# Nanobody variants against a phage Holliday junction resolvase

The target was a phage Holliday junction resolvase.

Target sequence: MKERLILKFELNRKQMINSNDRPHFHQKAKITKFLRQLAAYEGNNVLRDYFGLPYSEDKPCKVKVRIYPPTNRKYDPPNWSPTSKALFDGLTDAKIWTDDNYNVIVSTEFMHGGKSGNKNYRIELEIYEYHEILQRIVDGI

Starting nanobody, numbered sequentially along the chain: QLQLVESGGGLVQAGGSMRLSCAASRNQHTNLWGWHRQAPGKQRELVAKIQGNTIEVADSVKGRFTISRDNTKNTVYLQMNSLKVEDTAVYYCTALMSGNYNIYWGQGTQVTVSS

Modelled complex:
Amino acid sequence: MKERLILKFELNRKQMINSNDRPHFHQKAKITKFLRQLAAYEGNNVLRDYFGLPYSEDKPCKVKVRIYPPTNRKYDPPNWSPTSKALFDGLTDAKIWTDDNYNVIVSTEFMHGGKSGNKNYRIELEIYEYHEILQRIVDGI
Amino acid sequence: QLQLVESGGGLVQAGGSMRLSCAASRNQHTNLWGWHRQAPGKQRELVAKIQGNTIEVADSVKGRFTISRDNTKNTVYLQMNSLKVEDTAVYYCTALMSGNYNIYWGQGTQVTVSS
């Protein structure tokens, strides 16, 4: 059963932005534009009929951001949020969701996914419909 | 300025083969090449893409279609074997260029598979 949308991005380190990076403004803009366009392309490739209408305030979602680094070096998964933000903007361009505000994307989790298995990073975005409030009503909590 | 031009389409009998080509008008570093198709009355769908050494092919054409590229000619190819009537569509190439941050689409080439 396909309750979730999974988008996979293979990226070399030069195509990514970490919170600890201090890139020149123009270089950051180039990487951001690249990521946004890549995510828009990948988002447009997804079969929308499986998920119906875009996620919206009437159909909110959650996102899991799984990071697959090329090595076992320790890191803080949330430090990749600048990269994920650019990818989210691209998914907005592809109309995966109507907007990326808190009424549409209820929460975002960053987590380690494992090793990528090659020289590149892999970032997986797992997007799924949020039903917590309705489920709490049903459960009587 | 940068243009993608598809060629190689046309009429072919079911079971036959055809190779599509798509050439970029300028030599730029290409991050990703893709082939898409759109059958009458249907949504455009991804057929195959190549990014670095990674290839993805749609399940509907896996084992029959092969994507490849020649960086010296700024060209991507789609080899289509064991063609079926359901493969009839307009085929579009795409390219995402690293240097100018744009995705480009070709104008399309018709492939018609007759029974």

All structures and binding outcomes described here were computed predictions, and none was measured.

## Contacts around target Phe34, Leu38 and Glu42

In the predictions, the p.Leu96Tyr variant seemed to bind far less strongly than the starting design, which remained the incumbent. Leu96, in the binder's CDR3, had rested against Phe34 and Leu38 on the target's helical face. With tyrosine, the complex could not be modelled reliably. The larger, rigid ring may have fitted this hydrophobic patch poorly.

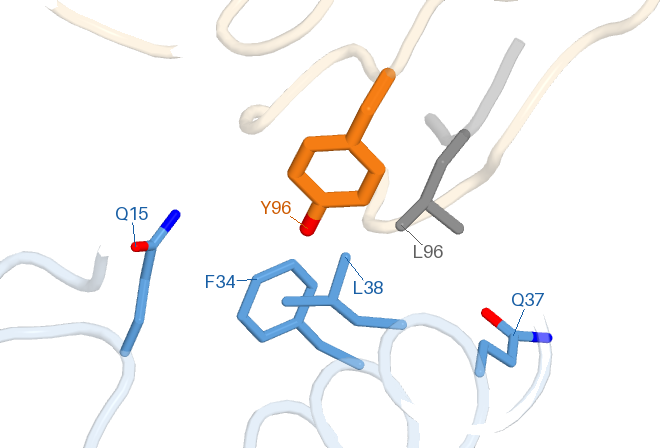
Close-up of p.Leu96Tyr, with the old side chain in gray, the new one in orange, and target Gln15, Phe34, Gln37 and Leu38 in blue. The close-ups each come from a single predicted structure, whose polar contacts are dashed; the description keeps to bonds found in a majority of the models.

The CDR2 swap p.Lys49Val was set against the incumbent, and its predicted binding was far inferior. Binder Lys49 had formed a salt bridge with target Glu42. Valine is short and uncharged, so losing that pairing was a plausible cause, although the candidate gave no dependable pose to inspect.

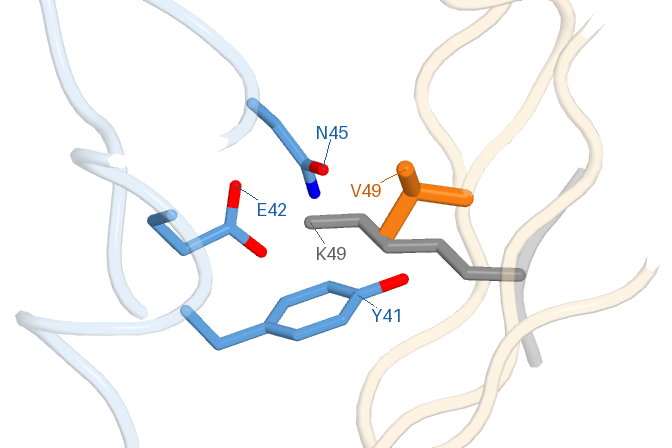
The p.Lys49Val swap beside target Tyr41, Glu42 and Asn45.

The p.Gln51Ile variant, also in CDR2, was expected to bind less avidly than the incumbent. Binder Gln51 had only grazed target Glu10 and Leu38, and the candidate's placement was uncertain. Such faint contacts explained little, though a polar side chain may have suited this acidic neighborhood better.

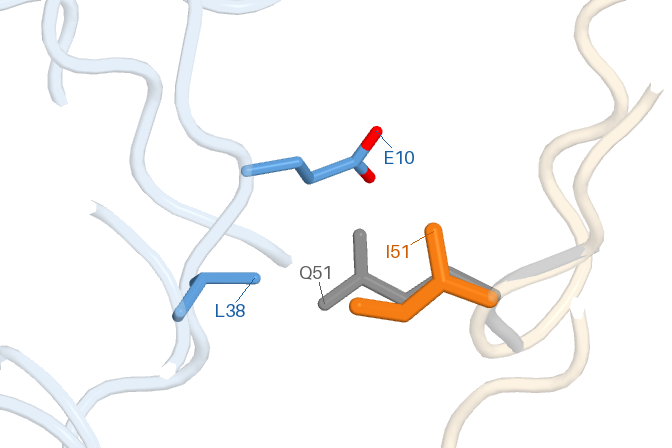
The p.Gln51Ile variant laid onto the earlier design's pose, with target Glu10 and Leu38.

The binder bearing p.Leu32His in CDR1 was predicted to stick to the target better than the incumbent, and it took over. Leu32 had lain against target Tyr41, whereas histidine hydrogen-bonded to target Glu42, which leucine's side chain cannot do. The pose shifted too. Binder Thr94 gained a hydrogen bond to target Tyr41, and binder Tyr101 bonded to target Gln27 and met Ile31. Meanwhile, binder Asn31 left target Phe34, and binder Leu96 left target Leu38. The benefit may have come from both the new polar contact and the rearrangement.

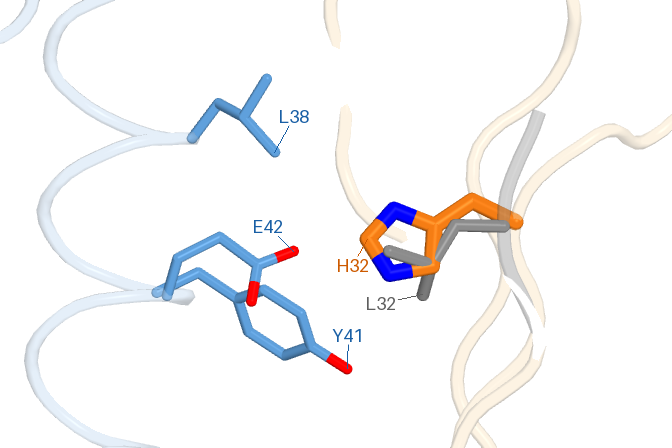
The p.Leu32His swap with target Leu38, Tyr41 and Glu42, the old binder laid onto the new pose.

## The Glu10 strand and the neighboring helical face

The candidate combining p.Gly52Asn in CDR2 with p.Tyr101Ala in CDR3 seemed, as modelled, to bind more strongly than the incumbent, and both swaps were carried forward. Gly52 had hardly reached target Glu10. Asparagine lay against that residue and hydrogen-bonded to its backbone and to target Gln15. Tyr101 had bonded to the target's Lys14 backbone and Gln27 while contacting Lys30, Ile31 and Phe34, whereas the small alanine sat against target Lys33 and Phe34.

The pose moved again. Binder Asn53 and the Thr54 backbone gained hydrogen bonds to target Glu10, binder Gln51 exchanged its packing against Glu10 for a bond to target Glu42, and binder Trp105 left target Tyr41. A richer polar network along CDR2 probably helped, but neither swap could be credited alone.

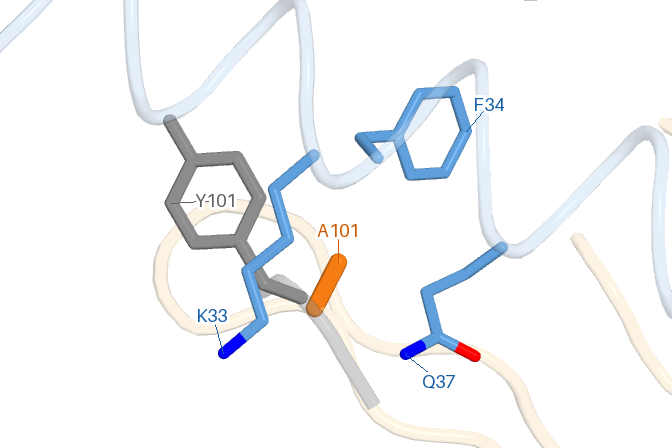
The p.Tyr101Ala swap with target Lys33, Phe34 and Gln37, the old binder laid onto the new pose.

When p.Leu96Arg was compared with this new incumbent, its computed binding was far inferior. The CDR3 leucine had again been touching both Phe34 and Leu38 of the target, and no trustworthy arrangement emerged with arginine. A long, charged side chain was presumably a poor match for that nonpolar surface.

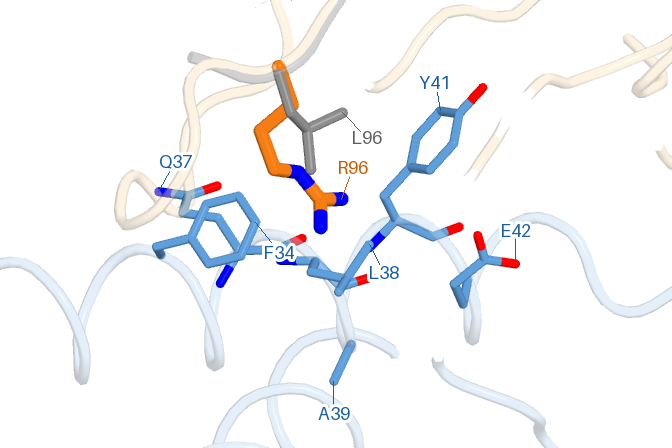
The p.Leu96Arg variant laid onto the earlier design's pose, near target Phe34, Gln37, Leu38, Tyr41 and Glu42.

The CDR2 candidate with p.Lys49Tyr and p.Thr54Asn was expected to bind far less avidly than the incumbent. Lys49 had supplied the salt bridge to target Glu42, and Thr54 had hydrogen-bonded to target Glu10 through backbone and side chain. The candidate could not be placed with confidence. As with valine, removing the positive charge at position 49 was a likely cause, but the Thr54 swap may have contributed.

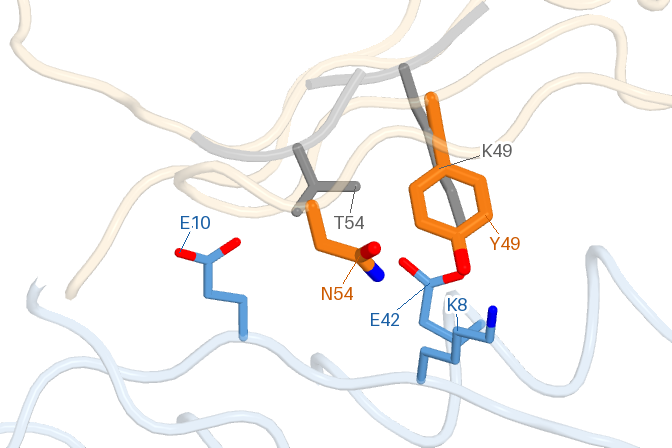
The p.Lys49Tyr and p.Thr54Asn swaps with target Lys8, Glu10 and Glu42.

The binder bearing p.Asn52Tyr was predicted to stick about as well as the incumbent, which kept its place. Tyrosine at this CDR2 position retained a hydrogen bond to target Gln15 and spread across target Glu10, Leu11, Gln15 and Asn120, but lacked asparagine's bond to the Glu10 backbone. Broader packing may have offset the lost bond.

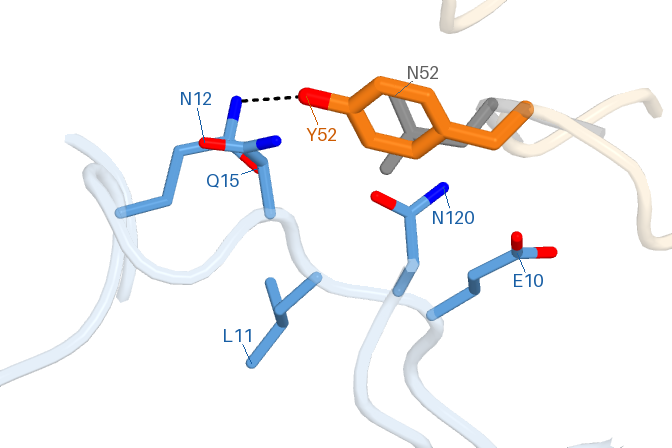
The p.Asn52Tyr swap among target Glu10, Leu11, Asn12, Gln15 and Asn120.

## CDR3 along target Lys33 to Tyr41

The p.Ile103Met variant appeared in the predictions to bind more strongly than the incumbent, and replaced it. Both side chains leaned on target Tyr41, so the changes in contact lay elsewhere. Binder His32 now touched target Leu38, while binder Asn102 and the Asn100 backbone formed hydrogen bonds to target Lys33. Flexible, unbranched methionine may have let CDR3 settle more comfortably along the helical face.

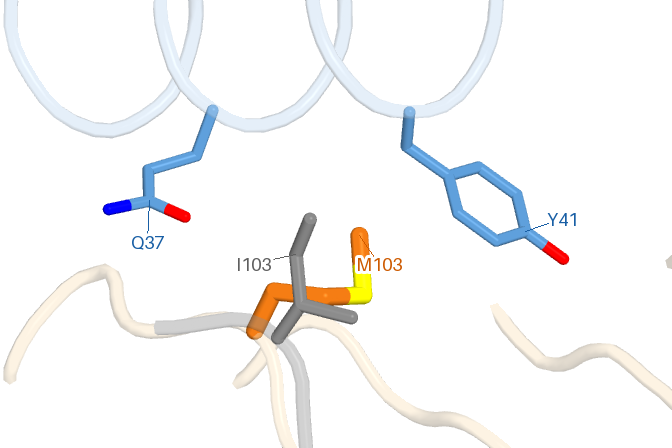
The p.Ile103Met swap beside target Gln37 and Tyr41.

The p.Leu96Gln candidate was set against the Met103 incumbent, and its predicted binding was inferior. Glutamine kept contact with target Phe34 and hydrogen-bonded to its backbone, but lost target Leu38. In CDR2, Asn52 gained a bond to target Asn12, while its packing against target Glu10 and the backbone bonds from Asn53 and Thr54 to that residue disappeared. The new polar contacts apparently did not repay those losses.

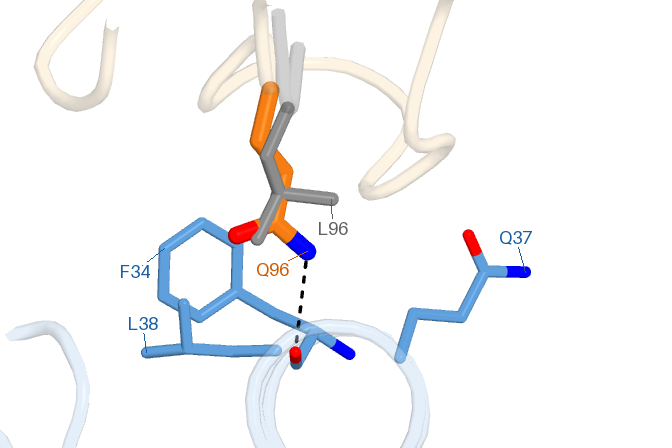
The p.Leu96Gln swap with target Phe34, Gln37 and Leu38.

The p.Asn102Tyr variant was expected to bind less avidly than the incumbent. Binder Asn102 had hydrogen-bonded to target Lys33, whereas tyrosine found no lasting partner. The bond from the binder's Asn100 backbone to Lys33 also vanished, suggesting that the small amide helped hold this stretch of CDR3 against the target.

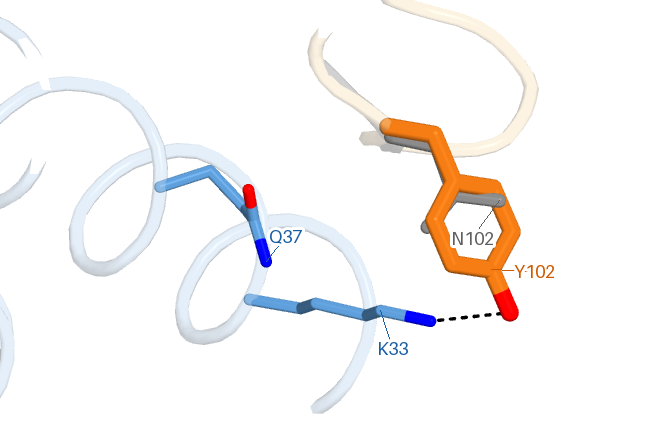
The p.Asn102Tyr swap near target Lys33 and Gln37.

The binder bearing p.Asn102Pro was predicted to stick worse than the incumbent. Proline made no bond to target Lys33 and only brushed target Gln37. Binder Leu96 gained contact with Gln37 and binder Asn100 with Lys33, but binder Ala101 came away from target Lys33 and Phe34. The missing hydrogen bond, shared with the tyrosine candidate, was the simplest explanation, and proline's rigid backbone may have added to the cost.

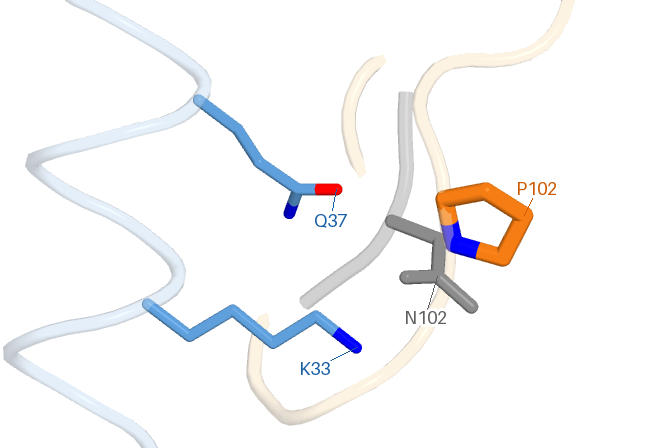
The p.Asn102Pro swap near target Lys33 and Gln37.

## The acidic patch and the CDR3 loop

As modelled, the CDR2 variant p.Gln51Glu seemed to bind about as strongly as the incumbent, which was retained. Glutamine had hydrogen-bonded to the target's Glu10 backbone and to Glu42. Glutamate kept the backbone bond and lay against Glu10, but put a like charge near Glu42. Binder His32 lost target Leu38, and target Glu10 lost its packing with binder Asn52 and its bond to the Asn53 backbone. The contacts did not explain why this cost so little. Taken with the isoleucine result, it suggested that polarity mattered more here than charge.

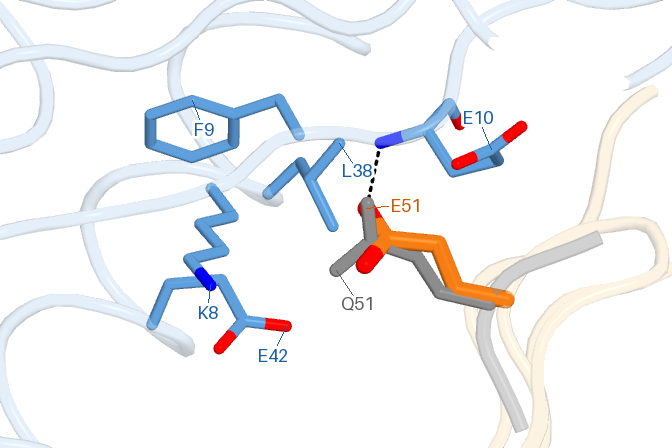
The p.Gln51Glu swap among target Lys8, Phe9, Glu10, Leu38 and Glu42.

The CDR3 swap p.Ala101Ser was weighed against the incumbent, and its computed binding was indistinguishable, so alanine stayed. Serine preserved the contacts with target Lys33 and Phe34 and added a hydrogen bond to the backbone of target Lys30. Either small residue appeared to fit, and the extra bond brought no evident benefit.

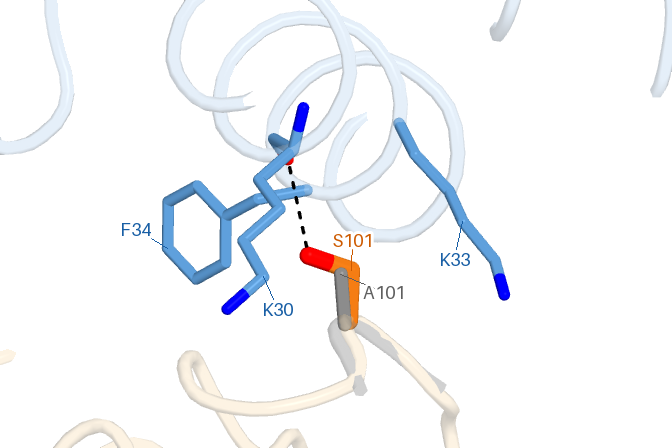
The p.Ala101Ser swap with target Lys30, Lys33 and Phe34.

The CDR3 candidate carrying p.Thr94Ser and p.Leu96Val was expected to bind less avidly than the incumbent. Serine preserved threonine's hydrogen bond and contact with target Tyr41. Valine kept target Phe34 but touched Tyr41 instead of Leu38. Its shorter reach was a plausible cause, in line with the other results at position 96, though the swaps were not tested separately.

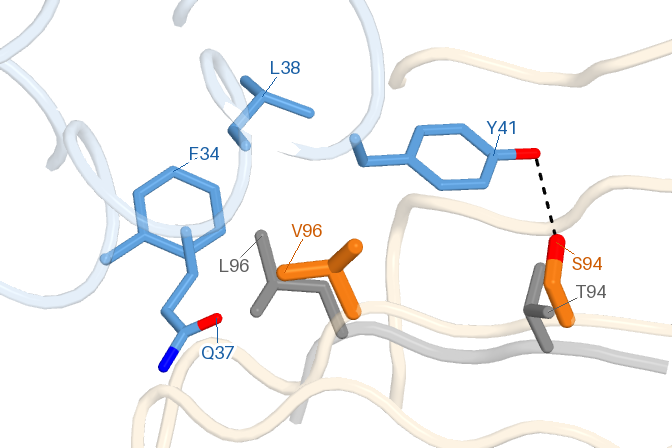
The p.Thr94Ser and p.Leu96Val swaps with target Phe34, Gln37, Leu38 and Tyr41.

The binder bearing p.Asn100Trp in CDR3 was predicted to stick worse than the incumbent. Asn100 had bonded to target Lys33 through its backbone, whereas tryptophan only skimmed that lysine. Since both residues offer the same backbone atoms, the bulky side chain may have altered how the loop lay.

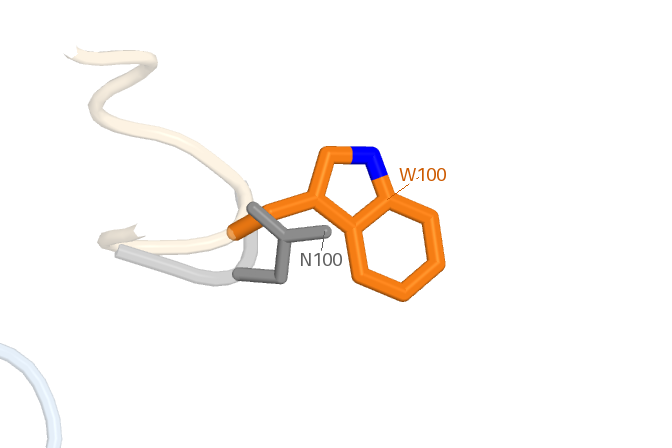
Close-up of p.Asn100Trp, with no target residue near enough to be drawn.

## The assembled interface

The best design overall carried p.Leu32His, p.Gly52Asn, p.Tyr101Ala and p.Ile103Met. Its predicted binding was far better than that of the start, and its interface was modelled with confidence.

Final sequence: QLQLVESGGGLVQAGGSMRLSCAASRNQHTNHWGWHRQAPGKQRELVAKIQNNTIEVADSVKGRFTISRDNTKNTVYLQMNSLKVEDTAVYYCTALMSGNANMYWGQGTQVTVSS

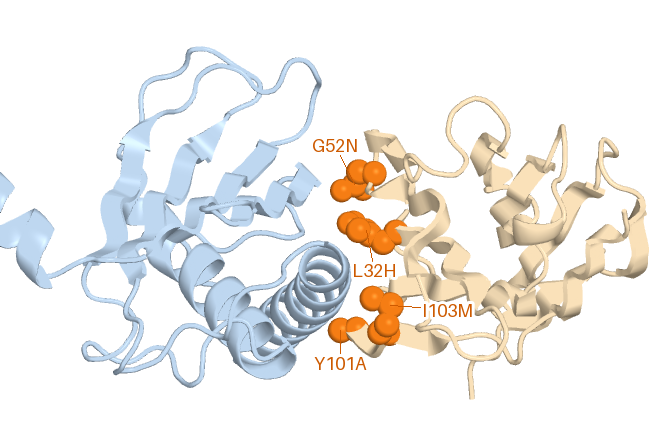
The whole final complex, with the target in pale blue, the binder in pale orange and the side chains that differ from the start as orange spheres.

On the target's helical face, the predictions favored well-fitted nonpolar contacts: binder Leu96 against target Phe34 and Leu38, and binder Met103 against target Tyr41. That tyrosine was also met by binder Thr94 and the framework residues His36 and Trp105. Histidine was preferred to leucine at binder position 32, where it ultimately rested against target Phe34 and Leu38 without its earlier bond to Glu42.

Around the acidic residues, the predictions favored a positive Lys49 opposite target Glu42 and a polar CDR2 run from Gln51 to Thr54 that hydrogen-bonded to target Glu10. Near target Lys33, they favored asparagines at binder positions 100 and 102 with a small residue between them. Glutamate at 51, tyrosine at 52 and serine at 101 were tolerated without gain.

The predictions argued against bulky, charged or polar replacements for binder Leu96, and probably against shortening it. They also disfavored removing the charge at 49, placing isoleucine at 51, and any of the tested swaps that broke CDR3's hydrogen bonds to target Lys33.